# Side-chain swaps in a minibinder for an S1 motif protein

The target is an S1 motif domain-containing protein from Actinomycetes.

Target sequence: MSRPEHSSHESNGAGWAEFVARHGVGDVVDGQVVSIVPFGAFVRIGDGVDGLAPKSHWQALPDLGSRIRVRIEAIDADNQRVALHPA

Starting minibinder: SGPGYIRILTIEYKKGGKPEKAIYPLPPNFPDMKLGPKFKIEEYPGPPVPITEEEIKDMEEILKDLDEEDQEELKEIIKKLKEILEKEKKQ

Folding the sequences together gives this model.
Amino acid sequence: MSRPEHSSHESNGAGWAEFVARHGVGDVVDGQVVSIVPFGAFVRIGDGVDGLAPKSHWQALPDLGSRIRVRIEAIDADNQRVALHPA
Amino acid sequence: SGPGYIRILTIEYKKGGKPEKAIYPLPPNFPDMKLGPKFKIEEYPGPPVPITEEEIKDMEEILKDLDEEDQEELKEIIKKLKEILEKEKKQ
Repeated sequence: MSRPEHSSHESNGAGWAEFVARHGVGDVVDGQVVSIVPFGAFVRIGDGVDGLAPKSHWQALPDLGSRIRVRIEAIDADNQRVALHPA
Repeated sequence: SGPGYIRILTIEYKKGGKPEKAIYPLPPNFPDMKLGPKFKIEEYPGPPVPITEEEIKDMEEILKDLDEEDQEELKEIIKKLKEILEKEKKQ
């Protein structure tokens, strides 16, 4: 399922702003796996907040749809994306 | 000193009338190109990931599920990826 990257401000801006107000690099948060690819897992950790946890950080990739604990490794404010590491 | 970044190509299409999404890594030296509405490149922080021949084979398999305009676009992407892979083999 694609995200409407061109949709109105509300969901992306509000979710990101709320996220960065509460969280920072080093925090461990709950996320849901929204996509699995051979090179990693895409994990949603907030409304409009997605990150990628590369395969190299796992012995085995998690299941699609599962809830997992992840550590925030980096925050890219320009693209509103995060780098994740399994906790 | 961050983790670098990964460029991601996402392709939206339909298979048997059902919406599908394909996601592939792009090498960092993939040339910029203009993309139609079904194709999107995004960046995520993280270590760069090489493209593989298996992923190119997957791209070739989904061509039959695309309309003519999207097929032309994906064929061009595949051509550029194959050129990058061939250059890397000679190293």

All structures and binding effects here are computed rather than measured, so they may be mistaken.

## 1. Tyr44Met

Methionine replaces Tyr44 on the binder's third strand. The tyrosine lies against target residues Phe42, Asp50, Gly51, Leu52 and Arg81, and hydrogen bonds to that arginine.

Predicted affinity falls, and the starting sequence remains the best design so far. The variant cannot be placed reliably on the target. Methionine is hydrophobic, but its flexible chain is probably a poor substitute for a flat ring tipped with a hydroxyl.

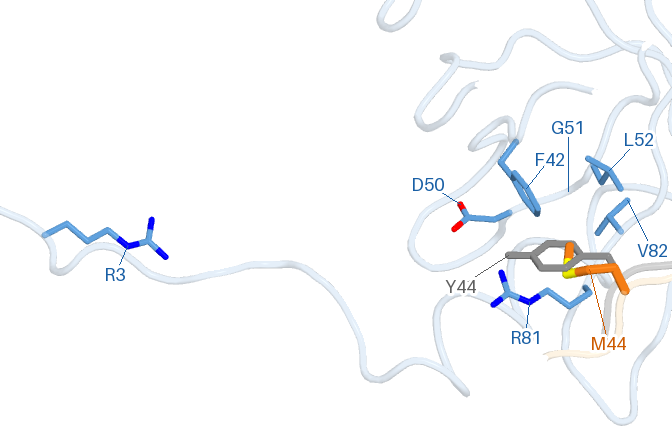
Tyr44Met, with the old side chain in gray, the new one in orange and target residues including Phe42, Leu52 and Arg81 in blue. These views use one predicted model apiece and draw its polar contacts as dashes; a bond that most other predictions lack is treated as absent in the text.

## 2. Tyr44Asp

The same binder tyrosine becomes aspartate, putting a negative charge where the ring meets the target's Arg81 and Asp50.

This variant comes out far behind in the prediction, with no dependable bound arrangement. Aspartate could in principle pair with arginine, but it is likely too short to cover the ring's footprint, and the target's Asp50 may repel it.

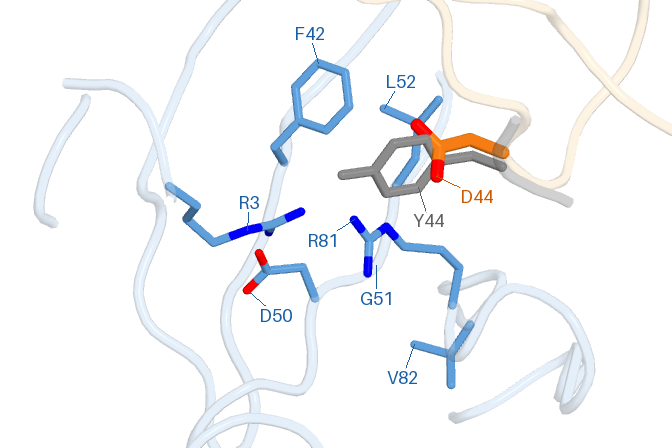
Tyr44Asp overlaid on the earlier design's pose, near target Phe42, Asp50, Leu52 and Arg81.

## 3. Ile6Arg

On the binder's first strand, Ile6 rests against the target's Leu52. Here it becomes arginine.

The result is expected to be a much weaker binder, and its position on the target is uncertain. A long, charged side chain plausibly suits this hydrophobic contact poorly, since shielding a charge from water is costly. Ile6 stays.

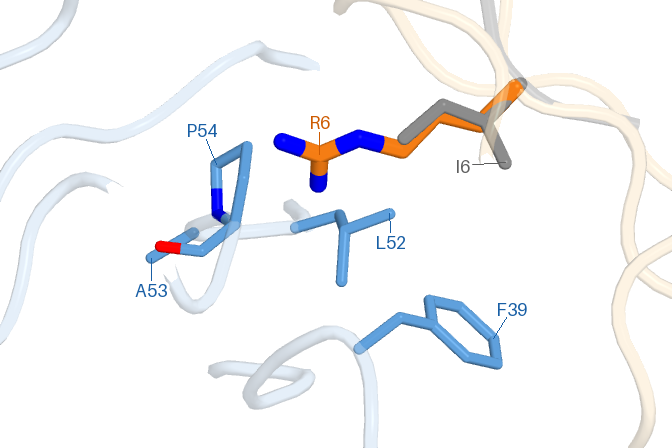
Ile6Arg superimposed on the earlier design's pose, with target Phe39, Leu52, Ala53 and Pro54.

## 4. Tyr44Thr

Threonine takes the place of binder Tyr44, offering a hydroxyl without the ring that touches the target's Phe42, Leu52 and Arg81.

The predicted effect is strongly negative, and no trustworthy pose emerges. Threonine generally sits well in strands, but its hydroxyl is close to the backbone and probably cannot reach where tyrosine's does.

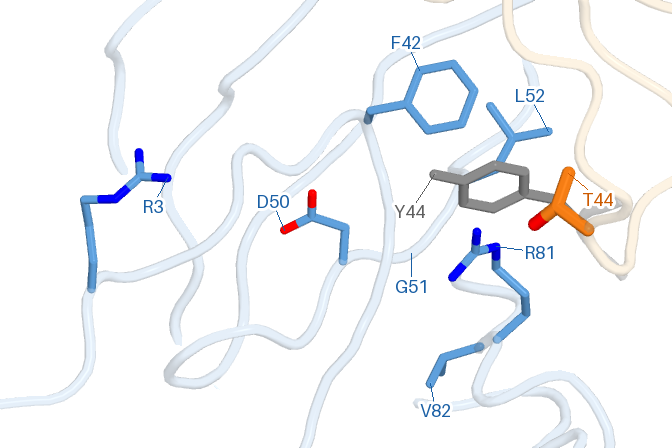
Tyr44Thr among target residues including Phe42, Asp50, Leu52 and Arg81.

## 5. Glu42Gln

The binder's Glu42, on the third strand, forms a salt bridge with the target's Arg81. Swapping it for glutamine preserves its size and removes its charge.

Predicted affinity falls sharply, so glutamate stays. Losing the charge pair may contribute, but without a reliable model of this complex, the drop does not prove that the salt bridge is essential.

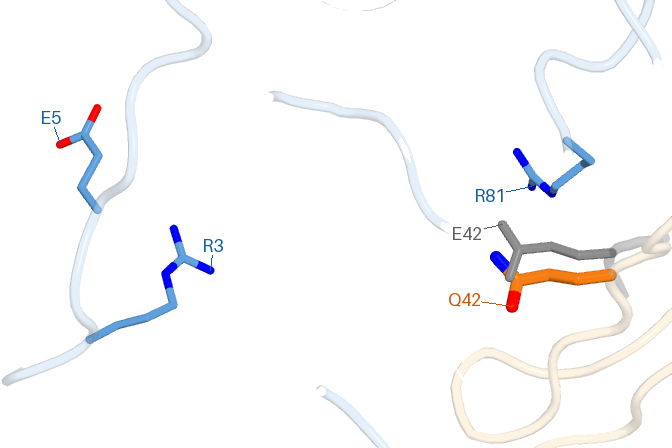
Glu42Gln with target Arg3, Glu5 and Arg81.

## 6. Glu42Met

Binder Glu42, the salt-bridge partner of target Arg81, now becomes methionine, which is similarly long but nonpolar.

In the prediction, this variant lands far behind the starting design and finds no convincing placement. Like glutamine, methionine is long and uncharged, a combination that may be unwelcome here, though there are no dependable contacts to show why.

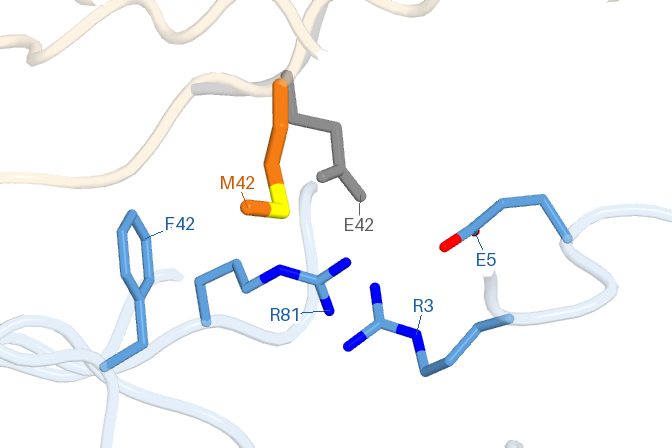
Glu42Met laid over the earlier design's pose, with target Arg3, Glu5, Phe42 and Arg81.

## 7. Lys40Arg

Earlier on the binder's third strand, Lys40 has no consistent contact with the target. It is swapped for arginine.

Predicted affinity is essentially unchanged, and the swap is not kept. Arginine finds no lasting partner either, which fits an exchange of like charges outside the contact area.

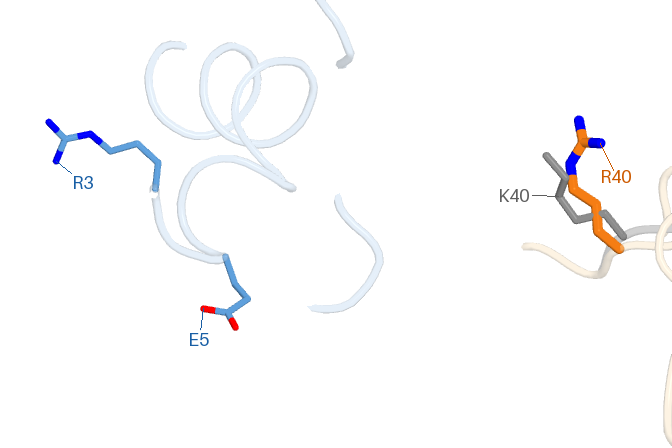
Lys40Arg with target Arg3 and Glu5.

## 8. Glu43Asp

Glu43, also on the binder's third strand, only grazes the target's Asn79 and Arg81. Aspartate shortens it by one carbon while keeping the charge.

The variant comes out about level in the prediction and is set aside. Aspartate brushes the same residues just as lightly, suggesting that neither acid contributes much.

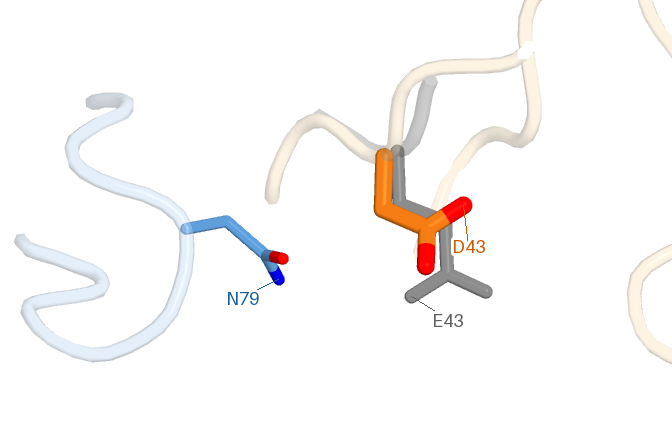
Glu43Asp beside target Asn79.

## 9. Glu43Ile

Isoleucine, branched and nonpolar, replaces the same binder glutamate at the fringe of target Asn79 and Arg81.

Predicted affinity rises, making this the best design so far and the base for what follows. Ile43 settles against the target's Asn79, turning a glancing contact into a steady one. Even a polar residue offers a surface to lean on, and isoleucine's preference for strands may also help hold the binder's neighboring Tyr44 in place.

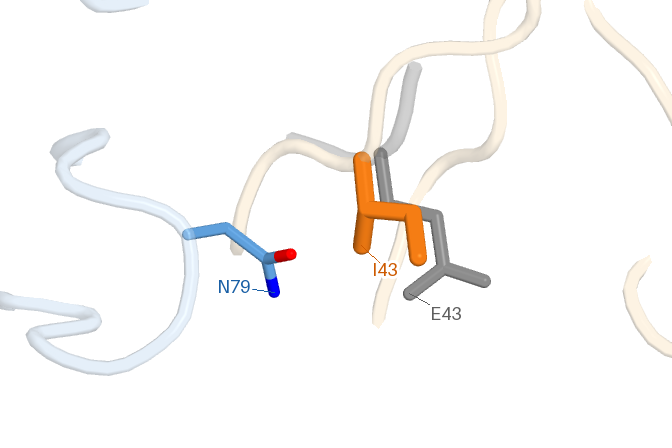
Glu43Ile beside target Asn79.

## 10. Tyr44Asn

Binder Tyr44 becomes asparagine, a small, neutral amide. The tyrosine still covers target Phe42, Asp50, Gly51 and Leu52, and both touches and hydrogen bonds to Arg81.

The predicted effect is negative, so tyrosine stays. Asn44 touches target Leu52 and hydrogen bonds to the backbone of target Val82, but gives up the ring's other contacts. Binder Ile23 shifts from target Phe42 to Phe39, and binder Ile43 leaves target Asn79. The new hydrogen bond apparently cannot repay the lost packing.

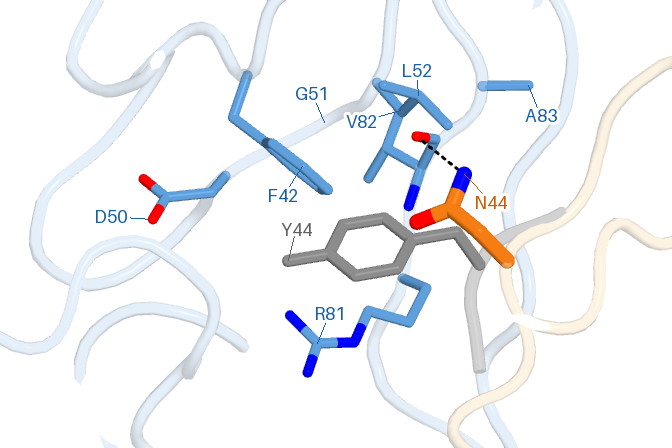
Tyr44Asn among target residues including Phe42, Leu52, Arg81 and Val82.

## 11. Glu55Leu

In the binder's first helix, Glu55 makes only faint contact with the target's Phe39. This swap makes it leucine.

The variant comes out ahead in the prediction, and Leu55 joins Ile43 in the best design so far. The leucine has no persistent target contact, so the interface does not explain the gain. It might stabilize the helix, or removing a charge near the target's Phe39 might help.

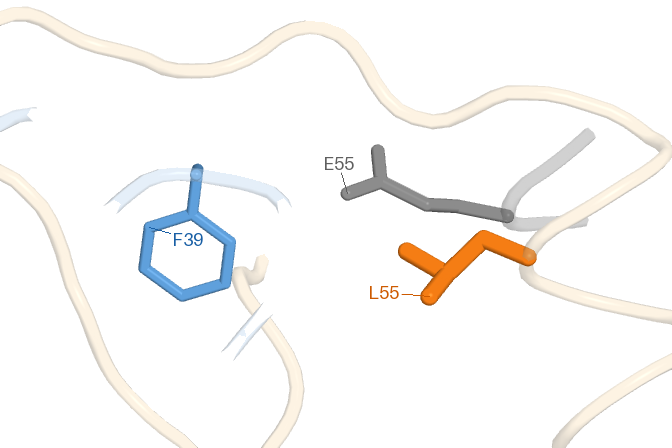
Glu55Leu with target Phe39.

## 12. Ile6Met

In the best design so far, binder Ile6 leans on the target's Phe39. Methionine keeps this first-strand position hydrophobic but removes the branch.

This is expected to be a weaker binder, and isoleucine is retained. Met6 contacts target Leu52 instead, while binder Tyr44 loses touch with target Asp50. Together with the arginine result, this suggests that the position favors a compact hydrophobic shape over a long, flexible one.

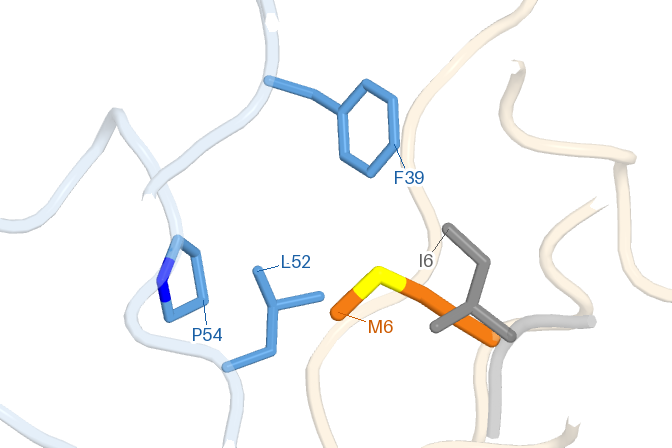
Ile6Met with target Phe39, Leu52 and Pro54.

## 13. Pro25Arg

Pro25, on the binder's second strand, also sits against the target's Phe39. Arginine replaces its small, rigid ring.

Predicted affinity falls steeply, and the swap is dropped. Arg25 still reaches Phe39, but binder Tyr44, Pro47 and Val49 lose their contacts with target Asp50, Pro54 and Phe39, respectively. Such scattered losses suggest that the extra bulk or freer backbone disturbs how the whole binder sits.

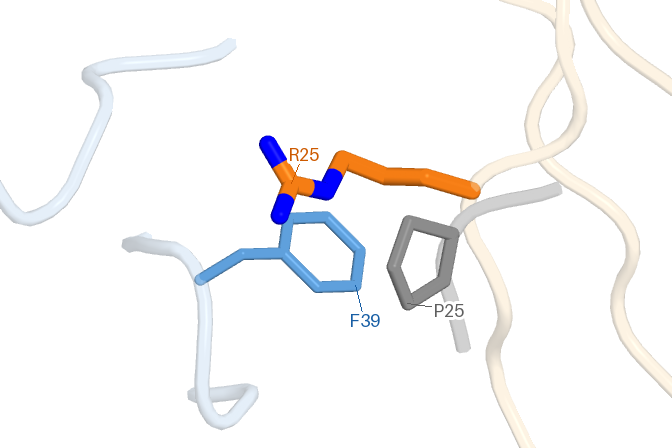
Pro25Arg beside target Phe39.

## 14. Ile43Glu

Binder Ile43, which rests on the target's Asn79, returns to the original glutamate, this time with Leu55 present.

The variant comes out behind in the prediction, so Ile43 stays. Glutamate again only skims target Asn79 and Arg81, although binder Ile6 regains contact with target Leu52. The reversal supports the idea that isoleucine brings its own benefit, with or without the helix swap.

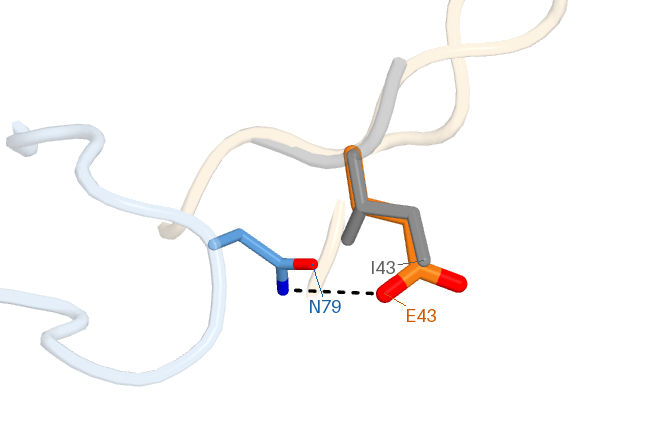
Ile43Glu beside target Asn79.

## 15. Tyr44Trp

Tryptophan brings a larger aromatic system to binder position 44, where tyrosine contacts target Phe42, Asp50, Gly51, Leu52 and Arg81 and hydrogen bonds to the arginine.

The predicted effect is large and negative. Trp44 touches the same residues but lacks that hydrogen bond. At target Arg81, binder Glu42 gains packing and binder Ile43 a backbone hydrogen bond. However, binder Tyr5 and Ile43 part from target Asp76 and Asn79, respectively, and binder Ile23 trades target Phe42 for Phe39. The bigger ring seems to fit only by rearranging its surroundings.

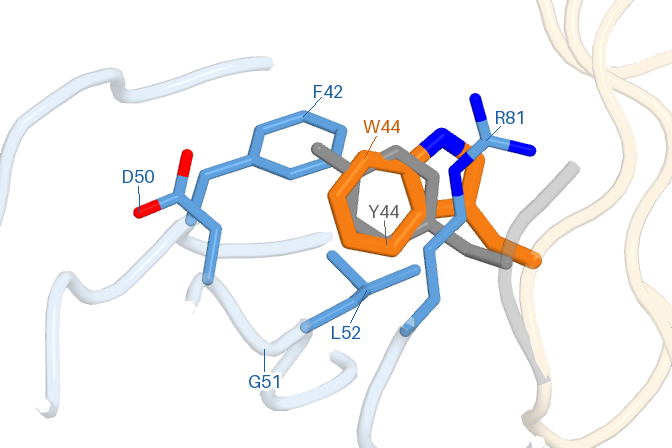
Tyr44Trp with target Phe42, Asp50, Gly51, Leu52 and Arg81.

## 16. Gly46Ala

Gly46 lies in the loop after the binder's third strand and makes no sustained target contact. Alanine adds a methyl group.

The variant is expected to be a stronger binder, and Ala46 enters the best design so far. It nestles against target Leu52, while binder Pro47 loses contact with target Pro54. The new hydrophobic contact probably outweighs that loss, and alanine may also make the loop less floppy.

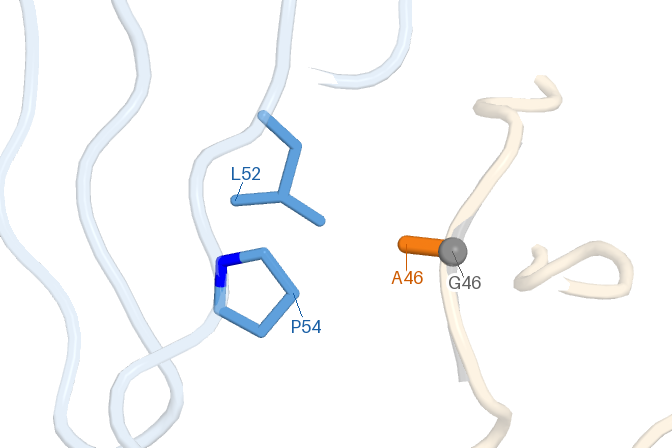
Gly46Ala with target Leu52 and Pro54.

## 17. Glu42Ser

Serine, small and polar, replaces binder Glu42, which still forms its salt bridge with target Arg81.

Predicted affinity holds about steady, and the swap is not carried forward. Ser42 hardly reaches Arg81, so the salt bridge appears dispensable in this design. Serine may be easier to accommodate than glutamine or methionine, or the swaps adopted since those variants may cushion the loss. The contacts do not settle which.

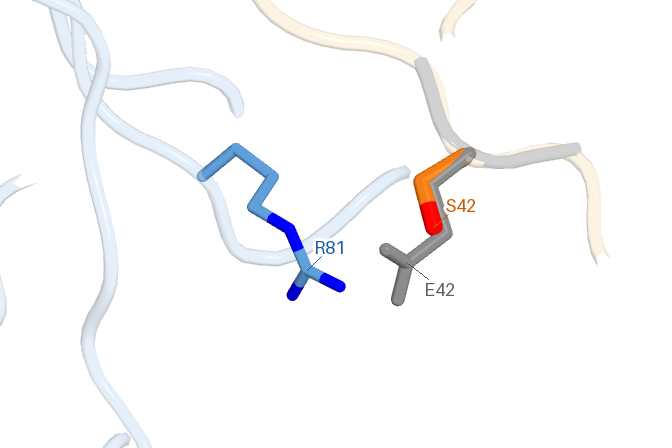
Glu42Ser beside target Arg81.

## 18. Tyr44Val

Valine puts a short, branched hydrophobic side chain in place of binder Tyr44, which spans the target patch around Phe42, Leu52 and Arg81.

Predicted affinity falls a long way, and the bound arrangement becomes uncertain. Valine likely lacks both the reach and the hydrogen bonding that tyrosine supplies, and the adopted swaps do not compensate.

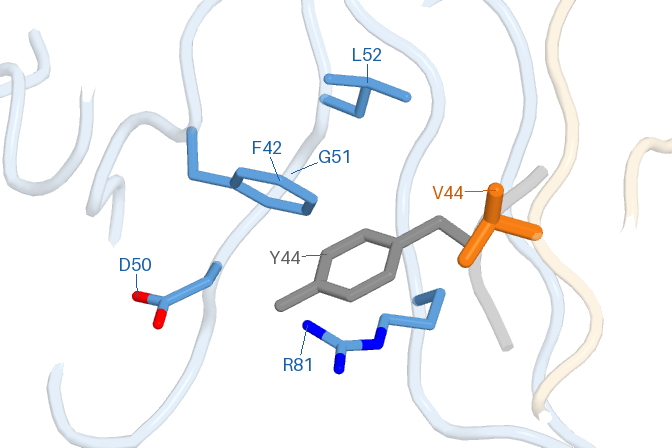
Tyr44Val with target Phe42, Asp50, Gly51, Leu52 and Arg81.

## What this target wants from a binder

The best design overall is Glu43Ile/Gly46Ala/Glu55Leu, which comes out far ahead of the start in the prediction and has a confidently modelled interface.

Final sequence: SGPGYIRILTIEYKKGGKPEKAIYPLPPNFPDMKLGPKFKIEIYPAPPVPITEELIKDMEEILKDLDEEDQEELKEIIKKLKEILEKEKKQ

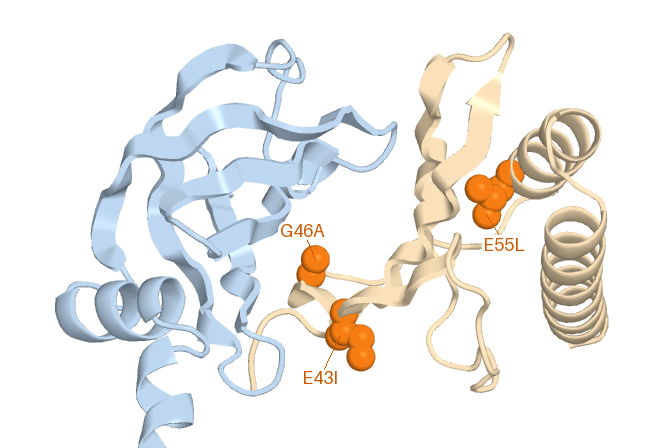
The whole final complex, with the target in pale blue, the binder in pale orange and the Glu43Ile/Gly46Ala/Glu55Leu side chains as orange spheres.

Above all, the predictions favor tyrosine at binder position 44, covering target Phe42, Asp50, Gly51 and Leu52 and hydrogen bonding to Arg81. Every replacement tried, smaller or larger, does worse. On either side, they favor isoleucine at 43 against target Asn79 and alanine at 46 against target Leu52. Binder Pro45, never varied, contacts target Asp76, Arg81, Val82 and Ala83.

The target's Val37, Phe39 and Phe42 meet a hydrophobic binder surface formed by Ile6, Ile8, Ile23, Pro25 and Val49. Only positions 6 and 25 are tested, and both favor their compact, nonpolar originals. In the binder's helix, leucine is preferred to glutamate at 55, for reasons the contacts leave open.

The predictions argue against arginine at binder positions 6 and 25, methionine at 6 and acidic residues at 43. At binder position 42, glutamate is the safest choice: serine is tolerated in the improved design, but glutamine and methionine carry a heavy predicted cost in the starting one.